# Nanobody substitutions at the surface of Duganella ParE

Target, the plasmid stabilization system protein ParE from Duganella (possibly a single domain of it): MARIELMPEALDDLDRIVNHLVQSKAVNIPKKIAEIQQAISVLQTSPRIGHAISNDKRELLIGQRRHGYVAVYSYLADIDCVFVLTIQSQRQQR

Starting binder, a 120-residue nanobody (VHH): QVQLQESGGGLVQAGGSLRLSCAASGSSISNFDMDWDRQAPGKQRELVATIDVQDITNYADSVKGRFTISRDNAKNTVYLQMNSLKPEDTAVYYCNALDLQSPEGDKEYWGQGTQVTVSS

Co-folded model of the target and the binder:
């Protein structure tokens, strides 16, 4: 199974997502964050499942359309490692 | 549970302006993320502008600098001010609300749309 590394920007993105959910008074915030993490974990067994957007980057769609997220990642097959670069809401692009 | 009604569409000449309104009923929009989408004939629906519960806004590149989304929680209404209109802006415009507070999971509500036609 491929190793998954979240880069610093992706960790900051997760913090931003949590803050938005708190400000929106969303219910079940830990569950929503766990669902994002579980979707990303699919890359351990299927690192090429995301849509290729360049030679070295792919997009993973998480959740449903407008209330979902996009993870941008790179897969380095030589070391069997996935680097998650960003995680952003499909509704908010800052 | 939330009903959205768009208005303010119509026919306008290129370079003109329109203001769309989305009136909500059934619940307060103060805790919803709101957006405007549009769909031109034969094309997929595209996101135009968003405003979140903190009034942070985002815009499609094609409308940045020309369109402004805003909300008035007291009137339970979201607006889209459209300036410097181009024929390419011709579409049906839809209002959308995202409710993150629903215990049954996130809920999304759509209006029926309002037609905007920009003539040259």
């Amino acid at each position: 199974m491929a190793r998954i590394e979240l880069m610093p920007e992706a960790l900051d993105d997760l913090d931003r997502i949590v803050n938005h959910l708190v400000q929106s008074k969303a219910v079940n915030i830990p569950k929503k964050i766990a669902e994002i993490q579980q979707a990303i974990s699919v890359l351990q067994t299927s690192p090429r499942i995301g849509h290729a957007i360049s030679n070295d980057k792919r997009e993973l769609l998480i959740g449903q359309r407008r209330h979902g997220y996009v993870a941008v990642y790179s897969y380095l097959a030589d070391i069997d490692c996935v680097f998650v670069l960003t995680i952003q809401s499909q509704r908010q692009q800052r | 549970q939330v009903q959205l009604q768009e208005s303010g569409g119509g026919l306008v000449q290129a370079g003109g302006s329109l203001r769309l309104s989305c009136a909500a009923s059934g619940s307060s929009i103060s805790n919803f993320d709101m957006d405007w989408d549009r769909q031109a004939p034969g094309k997929q629906r595209e996101l135009v502008a968003t405003i979140d519960v903190q009034d942070i806004t985002n815009y499609a590149d094609s409308v940045k600098g020309r369109f402004t989304i805003s909300r008035d929680n007291a009137k339970n209404t979201v607006y889209l001010q459209m300036n410097s209109l181009k024929p390419e802006d011709t579409a049906v415009y839809y209002c959308n609300a995202l409710d993150l507070q629903s215990p049954e999971g996130d809920k999304e509500y759509w209006g029926q749309g309002t037609q905007v036609t920009v003539s040259s």

Residues are numbered sequentially along each chain, not by an antibody scheme. The site on ParE comprises helical residues N19, H20, L21, Q23, S24, K32, R66 and H67, together with the loop stretches K25–N28 and R91–Q93. All structures and binding effects here are computed rather than measured, and may be mistaken.

Each step modifies the parent sequence, meaning the best design up to that point. Target residues are labelled as such or as ParE's; all others belong to the binder.

## The helix end and the R66–H67 patch of ParE

Step 1 makes N31H in CDR1, where N31 only grazes ParE S24 and K25. The predicted effect of N31H is to leave binding about as it is. The histidine finds no lasting contact, so little seems to be gained or given up, and the parent sequence stays.

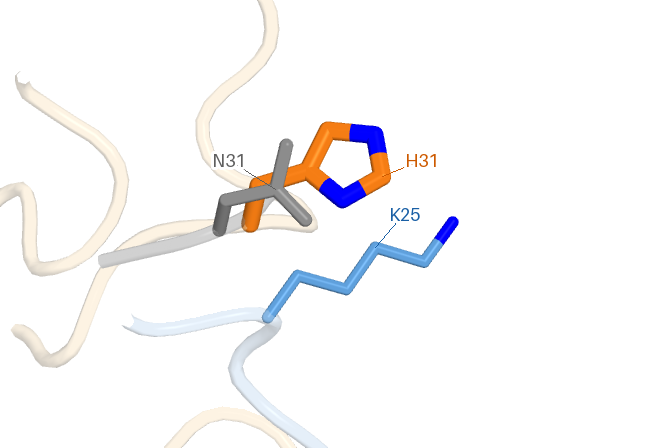
N31H beside ParE K25, with the old side chain in gray, the new one in orange and target residues in blue. Here and below, any dashes link polar atoms that lie close in one sampled model; the description keeps to bonds found in a majority of the models.

Step 2 makes E108D in CDR3, where E108 lies against ParE R66 and forms a salt bridge with it. Relative to the parent sequence, E108D is predicted to bind better, and it is carried forward. D108 instead rests against ParE H67 and hydrogen-bonds to it. The shorter side chain may suit this basic patch by placing the same charge closer to the binder's backbone.

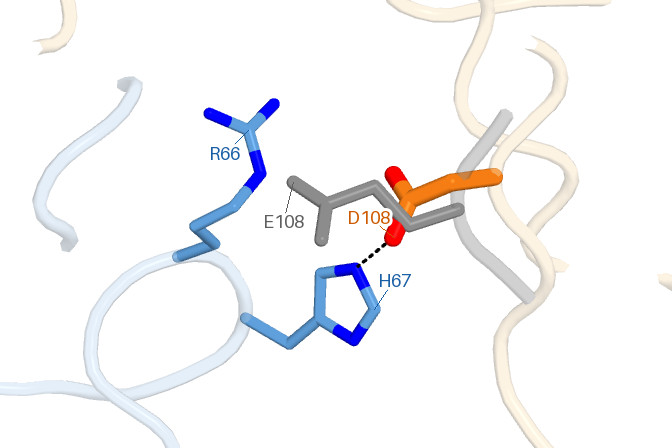
E108D with ParE R66 and H67.

Step 3 combines V53T in CDR2 with L100F in CDR3. V53 contacts ParE S24, while L100 contacts ParE A26 and shares a main-chain hydrogen bond with ParE V27. Incorporating the pair is not expected to alter affinity appreciably, and it is not kept. T53 adds a hydrogen bond to ParE S24, and F100 extends to ParE H20, S24 and H67, but D35, T50 and D108 each lose a contact. Gains and losses may cancel.

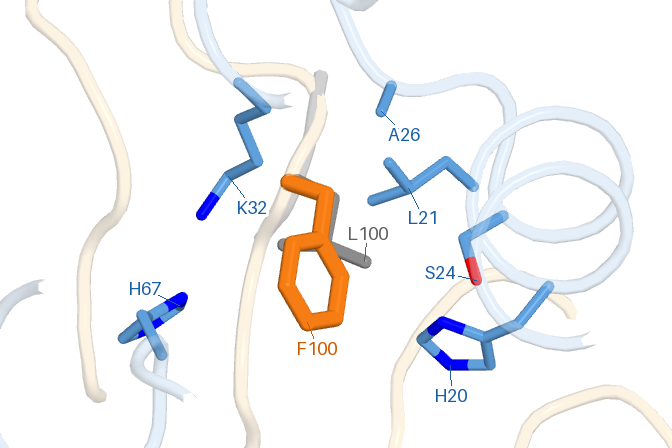
L100F among ParE H20, L21, S24, A26, K32 and H67.

Step 4 pairs Q54I in CDR2 with the reversion D108E. Q54 leans on ParE Q23, and D108 touches and hydrogen-bonds to ParE H67. In the model, these substitutions make the nanobody bind far worse, and both are dropped. No reliable binding arrangement emerges, so there are no new contacts to read. Undoing step 2 plausibly costs something, but the share due to the branched isoleucine is unknown.

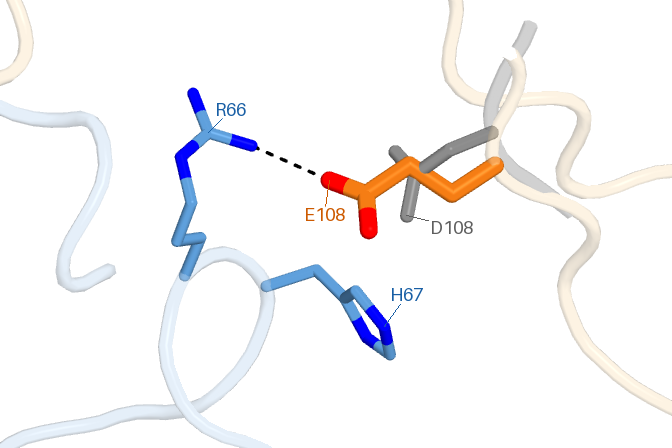
D108E with ParE R66 and H67.

## The CDR2 and CDR3 surfaces

Step 5 makes T57L at a CDR2 position with no persistent target contact. What T57L produces is essentially unaltered predicted binding, so the parent sequence is retained. Leucine also stays clear of ParE, and the packing of D35 against ParE R91 lapses. Added hydrophobic surface presumably offers little when it has nothing to cover.

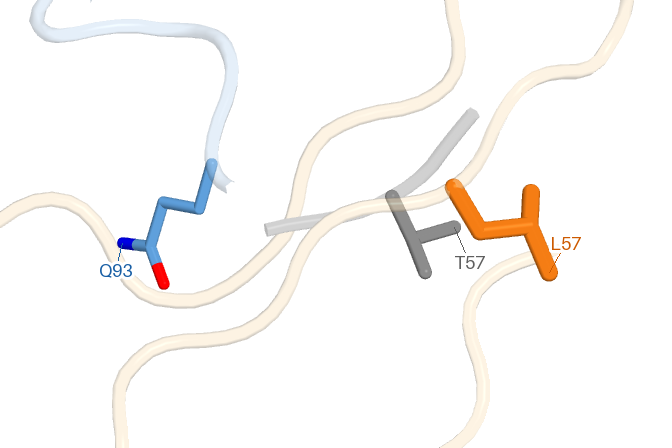
T57L with ParE Q93.

Step 6 makes L100F alone, replacing the leucine that contacts ParE A26 and pairs with the backbone of ParE V27. Its computed effect is to strengthen binding, and F100 enters the parent sequence. The ring preserves both interactions and also reaches ParE H20, S24 and H67, while D33 settles against ParE H20 and R91. A broad aromatic face probably fills this space more completely than leucine. The comparison also suggests that V53T offsets this benefit in step 3.

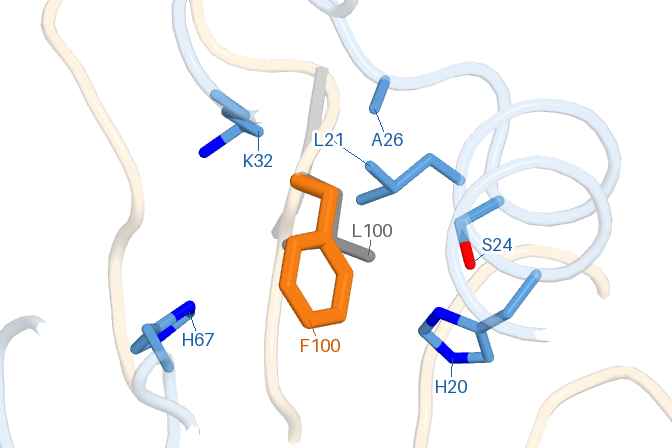
L100F with ParE H20, L21, S24, A26, K32 and H67.

Step 7 combines V53I and D108L. V53 sits against ParE Q23 and S24, and D108 hydrogen-bonds to ParE H67. Relative to the parent sequence, this variant is predicted to bind much worse and is set aside. The model cannot place it on the target with confidence. Leucine removes a charged hydrogen-bonding group from a basic patch, and isoleucine may crowd the helix, but the two effects cannot be separated.

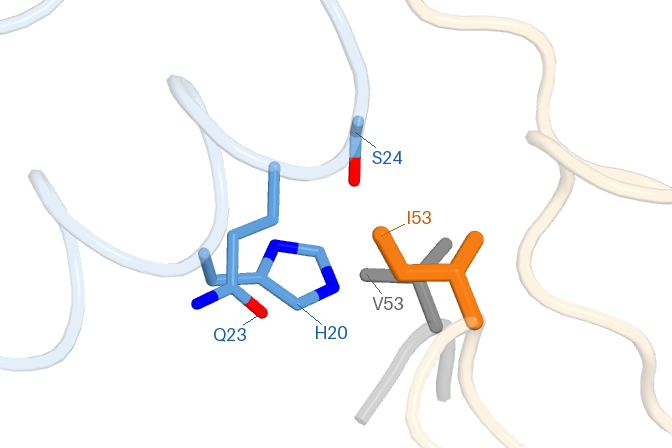
V53I with ParE H20, Q23 and S24.

Step 8 combines N58Y in CDR2 with D99E in CDR3. N58 contacts ParE Q92, and D99 only brushes ParE H67. Incorporating both should leave the computed affinity about the same, and neither is retained. Y58 adds a hydrogen bond to ParE Q92, and the backbone of E99 forms one with ParE H67. However, F100 shifts toward ParE L21 and gives up its hold on ParE A26 and V27, which may balance the gains.

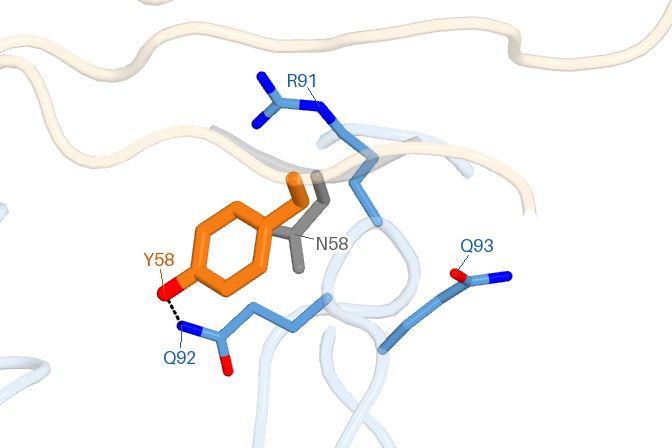
N58Y with ParE R91, Q92 and Q93.

## Contacts around ParE H20–K25

Step 9 makes N31H together with S102A in CDR3. In this parent sequence N31 rests on ParE K25, and S102 is at the margin of ParE V27. The pair is predicted to make the nanobody bind better, and both substitutions are carried forward. H31 contacts ParE S24 and K25 and hydrogen-bonds to the backbone of ParE Q23, while A102 remains peripheral. The histidine's contacts offer a plausible explanation, but N31H alone is neutral in step 1. The difference could come from S102A or from the intervening changes at 100 and 108.

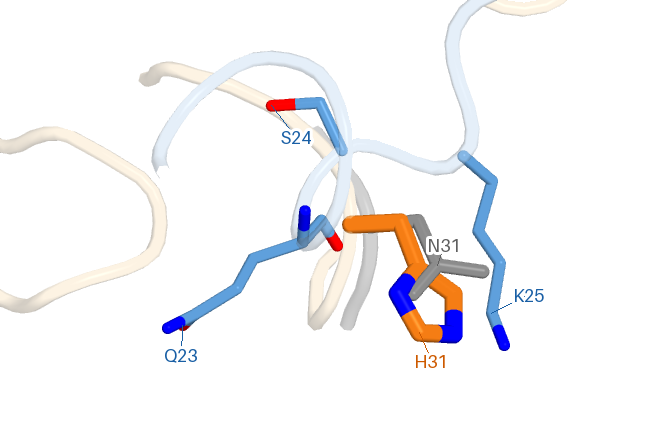
N31H with ParE Q23, S24 and K25.

Step 10 makes D33G in CDR1, where D33 lies against ParE H20 and hydrogen-bonds to it. D33G produces far weaker predicted binding and is discarded. No dependable model of the complex is obtained. Glycine removes the carboxylate and may loosen the loop, and either change could undermine the fit against the helix.

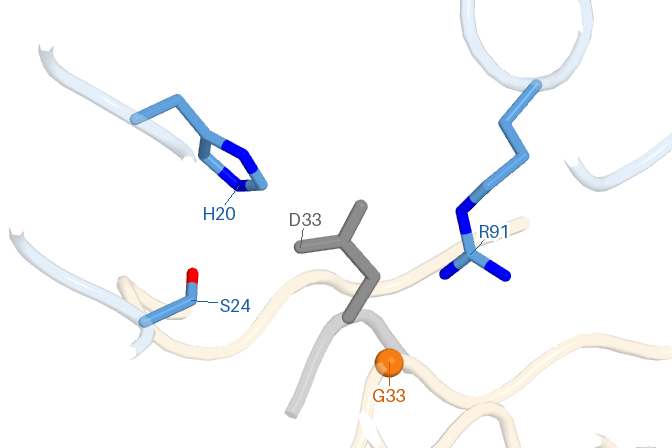
D33G with ParE H20, S24 and R91.

Step 11 combines V53L with L98Q in CDR3. V53 touches ParE H20, Q23 and S24, and L98 packs against ParE H67 and R91. The predicted effect is to weaken binding greatly, so the parent sequence stands. Q98 keeps its neighbours and hydrogen-bonds to both, but L53 retains only ParE S24, and H31 loses its contacts with the target. The new polar bonds apparently fail to compensate for a poorer fit along the helix, although neither substitution can be singled out.

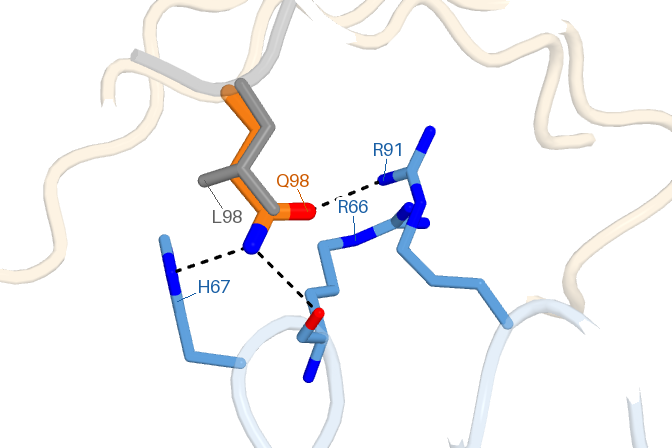
L98Q with ParE R66, H67 and R91.

Step 12 makes the adjacent CDR2 substitutions Q54M and D55G. Q54 contacts ParE Q23, whereas D55 has no stable partner on the target. Relative to the parent sequence, the pair is expected to bind better, and both are adopted. M54 spans ParE H20 and Q23, G55 stays out of contact, and D33 gains a salt bridge to ParE R91. Flexible, nonpolar methionine may lie well along the helix, and glycine may ease the turn, but their contributions are not resolved.

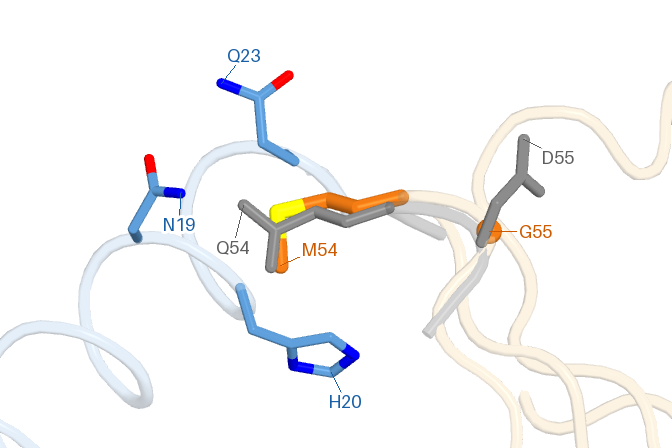
Q54M and D55G with ParE N19, H20 and Q23.

## The interface between ParE H20 and R91

Step 13 combines D35S and D52W. D35, in CDR1, forms salt bridges with ParE R66 and R91, and D52, in CDR2, contacts ParE H20. Incorporating them is predicted to reduce affinity sharply, and they are not kept. S35 manages only a hydrogen bond to ParE R91. W52 reaches ParE H20 and Q92, but D33 loses its packing on ParE H20 and its salt bridge to ParE R91. Removing acidic groups from this basic surface is a likely cost, and the bulk of tryptophan may add to it.

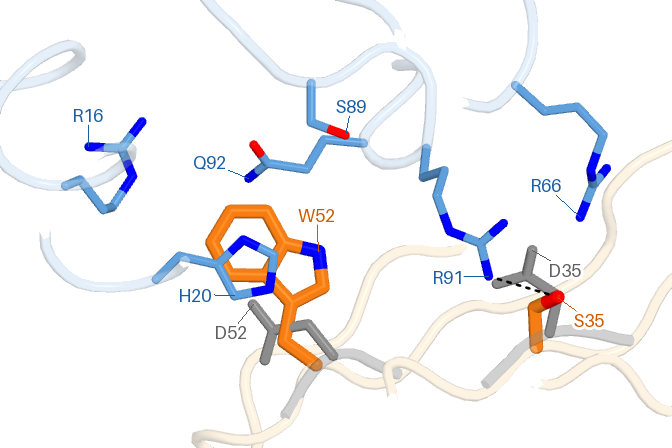
D52W and D35S with ParE R16, H20, R66, S89, R91 and Q92.

Step 14 makes the reversion F100L, removing a ring that contacts ParE H20, S24 and A26. In the model, this makes the nanobody bind far worse, so F100 stays. Leucine keeps ParE A26 and the main-chain bond to ParE V27 but no longer reaches the helix, and H31 and D33 also lose packing there. Together with step 6, this suggests that the ring helps seat neighbouring CDR1 residues as well as making its own contacts.

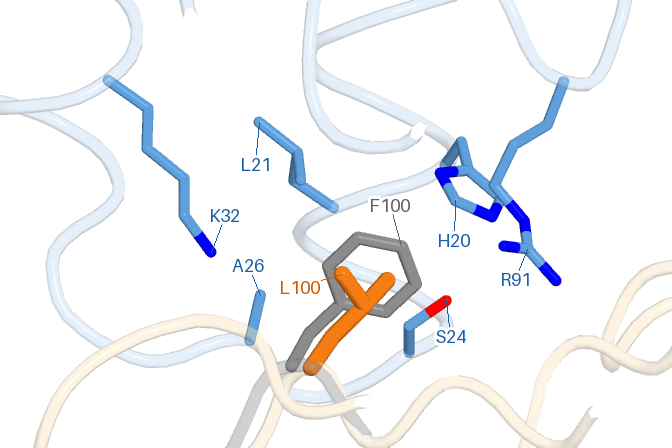
F100L with ParE H20, L21, S24, A26, K32 and R91.

Step 15 makes L98F, replacing the leucine that packs against ParE H67 and R91. The substitution produces much weaker computed binding and is rejected. F98 retains ParE H67 but loses ParE R91, as does framework residue L47, and packing by H31 and D33 also diminishes. A rigid ring probably fits this space poorly and displaces its neighbours.

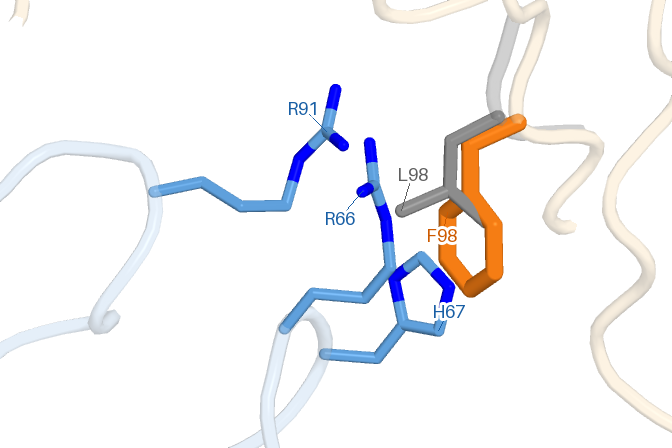
L98F with ParE R66, H67 and R91.

## The rim of the interface

Step 16 makes I56K in CDR2, where the backbone of I56 hydrogen-bonds to ParE Q92. The predicted effect is to weaken binding, and I56 is retained. K56 only skims ParE Q92, and N58 loses its bond to the backbone of ParE Q93. Isoleucine may hold this strand in position better, and an added positive charge may be unwelcome near a basic target surface.

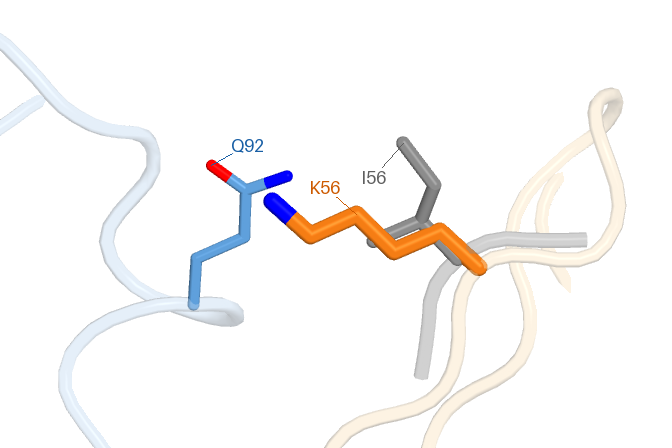
I56K with ParE Q92.

Step 17 makes H31E. H31 contacts ParE S24 and K25 and hydrogen-bonds to the backbone of ParE Q23. Relative to the parent sequence, H31E is predicted to bind about the same, so histidine remains. E31 gives up ParE Q23 and S24 but forms a salt bridge with ParE K25, apparently an even exchange.

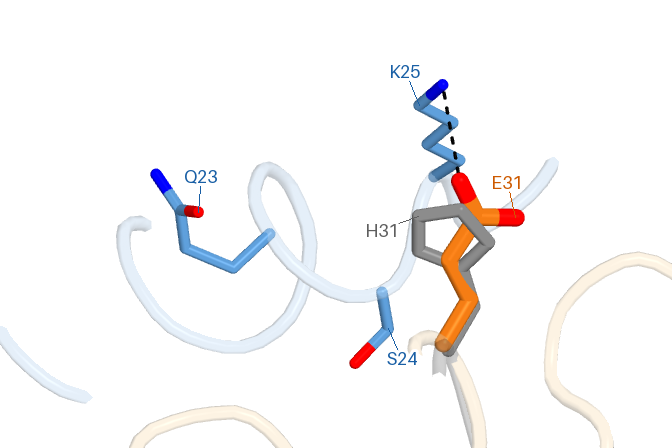
H31E with ParE Q23, S24 and K25.

Step 18 makes I56R, again at the residue whose backbone bonds to ParE Q92. Incorporating it is expected to reduce affinity, and it is not adopted. The hydrogen bond disappears, and R56 makes only glancing contact with ParE R16, H20 and Q92. As with lysine, a shifted backbone or charge repulsion could account for the result.

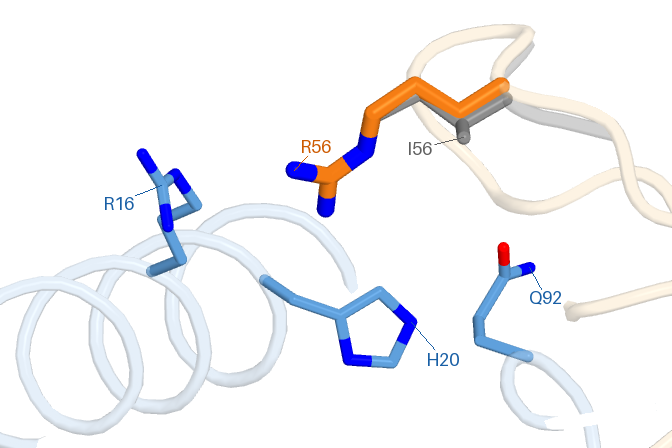
I56R with ParE R16, H20 and Q92.

Step 19 combines N58G with D106L in CDR3. N58 contacts ParE Q92 and hydrogen-bonds to the backbone of ParE R91 and Q93, while D106 touches ParE H67 and forms a salt bridge with ParE K32. The pair is predicted to make the nanobody bind far worse and is dropped. G58 loses touch with the target, L106 keeps only ParE H67, and the bond from I56 to ParE Q92 also goes. Polar anchors are lost on separate parts of the site, and either loss could dominate.

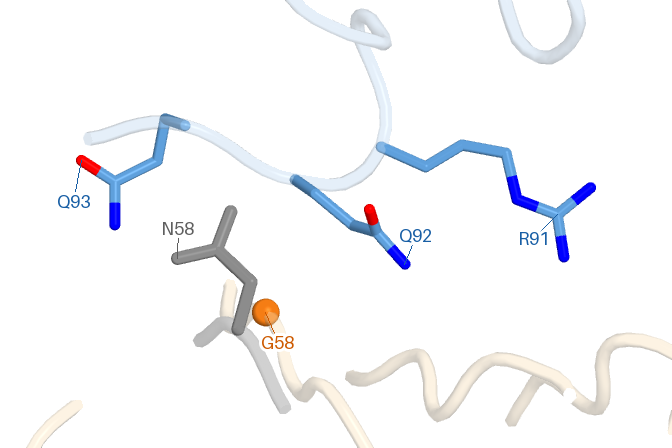
N58G with ParE R91, Q92 and Q93.

## What the predictions favor

The best design is the one reached in step 12. It carries N31H, Q54M, D55G, L100F, S102A and E108D, and is predicted to bind far better than the starting nanobody, with a confidently modelled interface.

Final sequence: QVQLQESGGGLVQAGGSLRLSCAASGSSISHFDMDWDRQAPGKQRELVATIDVMGITNYADSVKGRFTISRDNAKNTVYLQMNSLKPEDTAVYYCNALDFQAPEGDKDYWGQGTQVTVSS

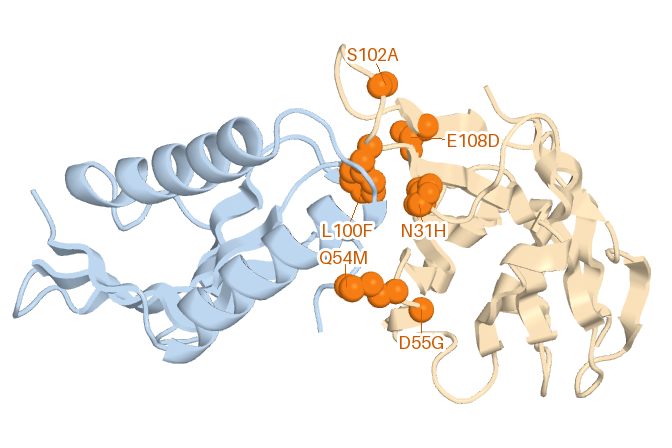
The final complex, with ParE in pale blue, the binder in pale orange and side chains that differ from the start as orange spheres.

The predictions favor an acidic binder face against this basic site. D33 engages ParE H20 and R91, D35 bridges ParE R66 and R91, and D106 pairs with ParE K32. At 108, aspartate is preferred to glutamate, and in the final model it reaches both ParE R66 and H67. Framework residues D37 and W110 also meet ParE R66, though neither is varied here.

Nonpolar positions appear to need a matched shape: aromatic phenylalanine at 100 against ParE H20, S24 and A26, but leucine at 98 against ParE H67 and R91. Compact valine at 53 and methionine at 54, alongside G55, suit the helix, although the evidence comes from paired substitutions. I56 and N58 supply hydrogen bonds to the ParE R91–Q93 loop. Position 31 accepts histidine or glutamate, and leucine at 57 adds nothing.

The changes to avoid are glycine at 33, phenylalanine at 98, a return to leucine at 100, and lysine or arginine at 56. With less certainty, because each is tested only in combination, the predictions also disfavor enlarging residue 52 or 53, removing the side chain at 58, or neutralizing the acids at 35, 106 and 108.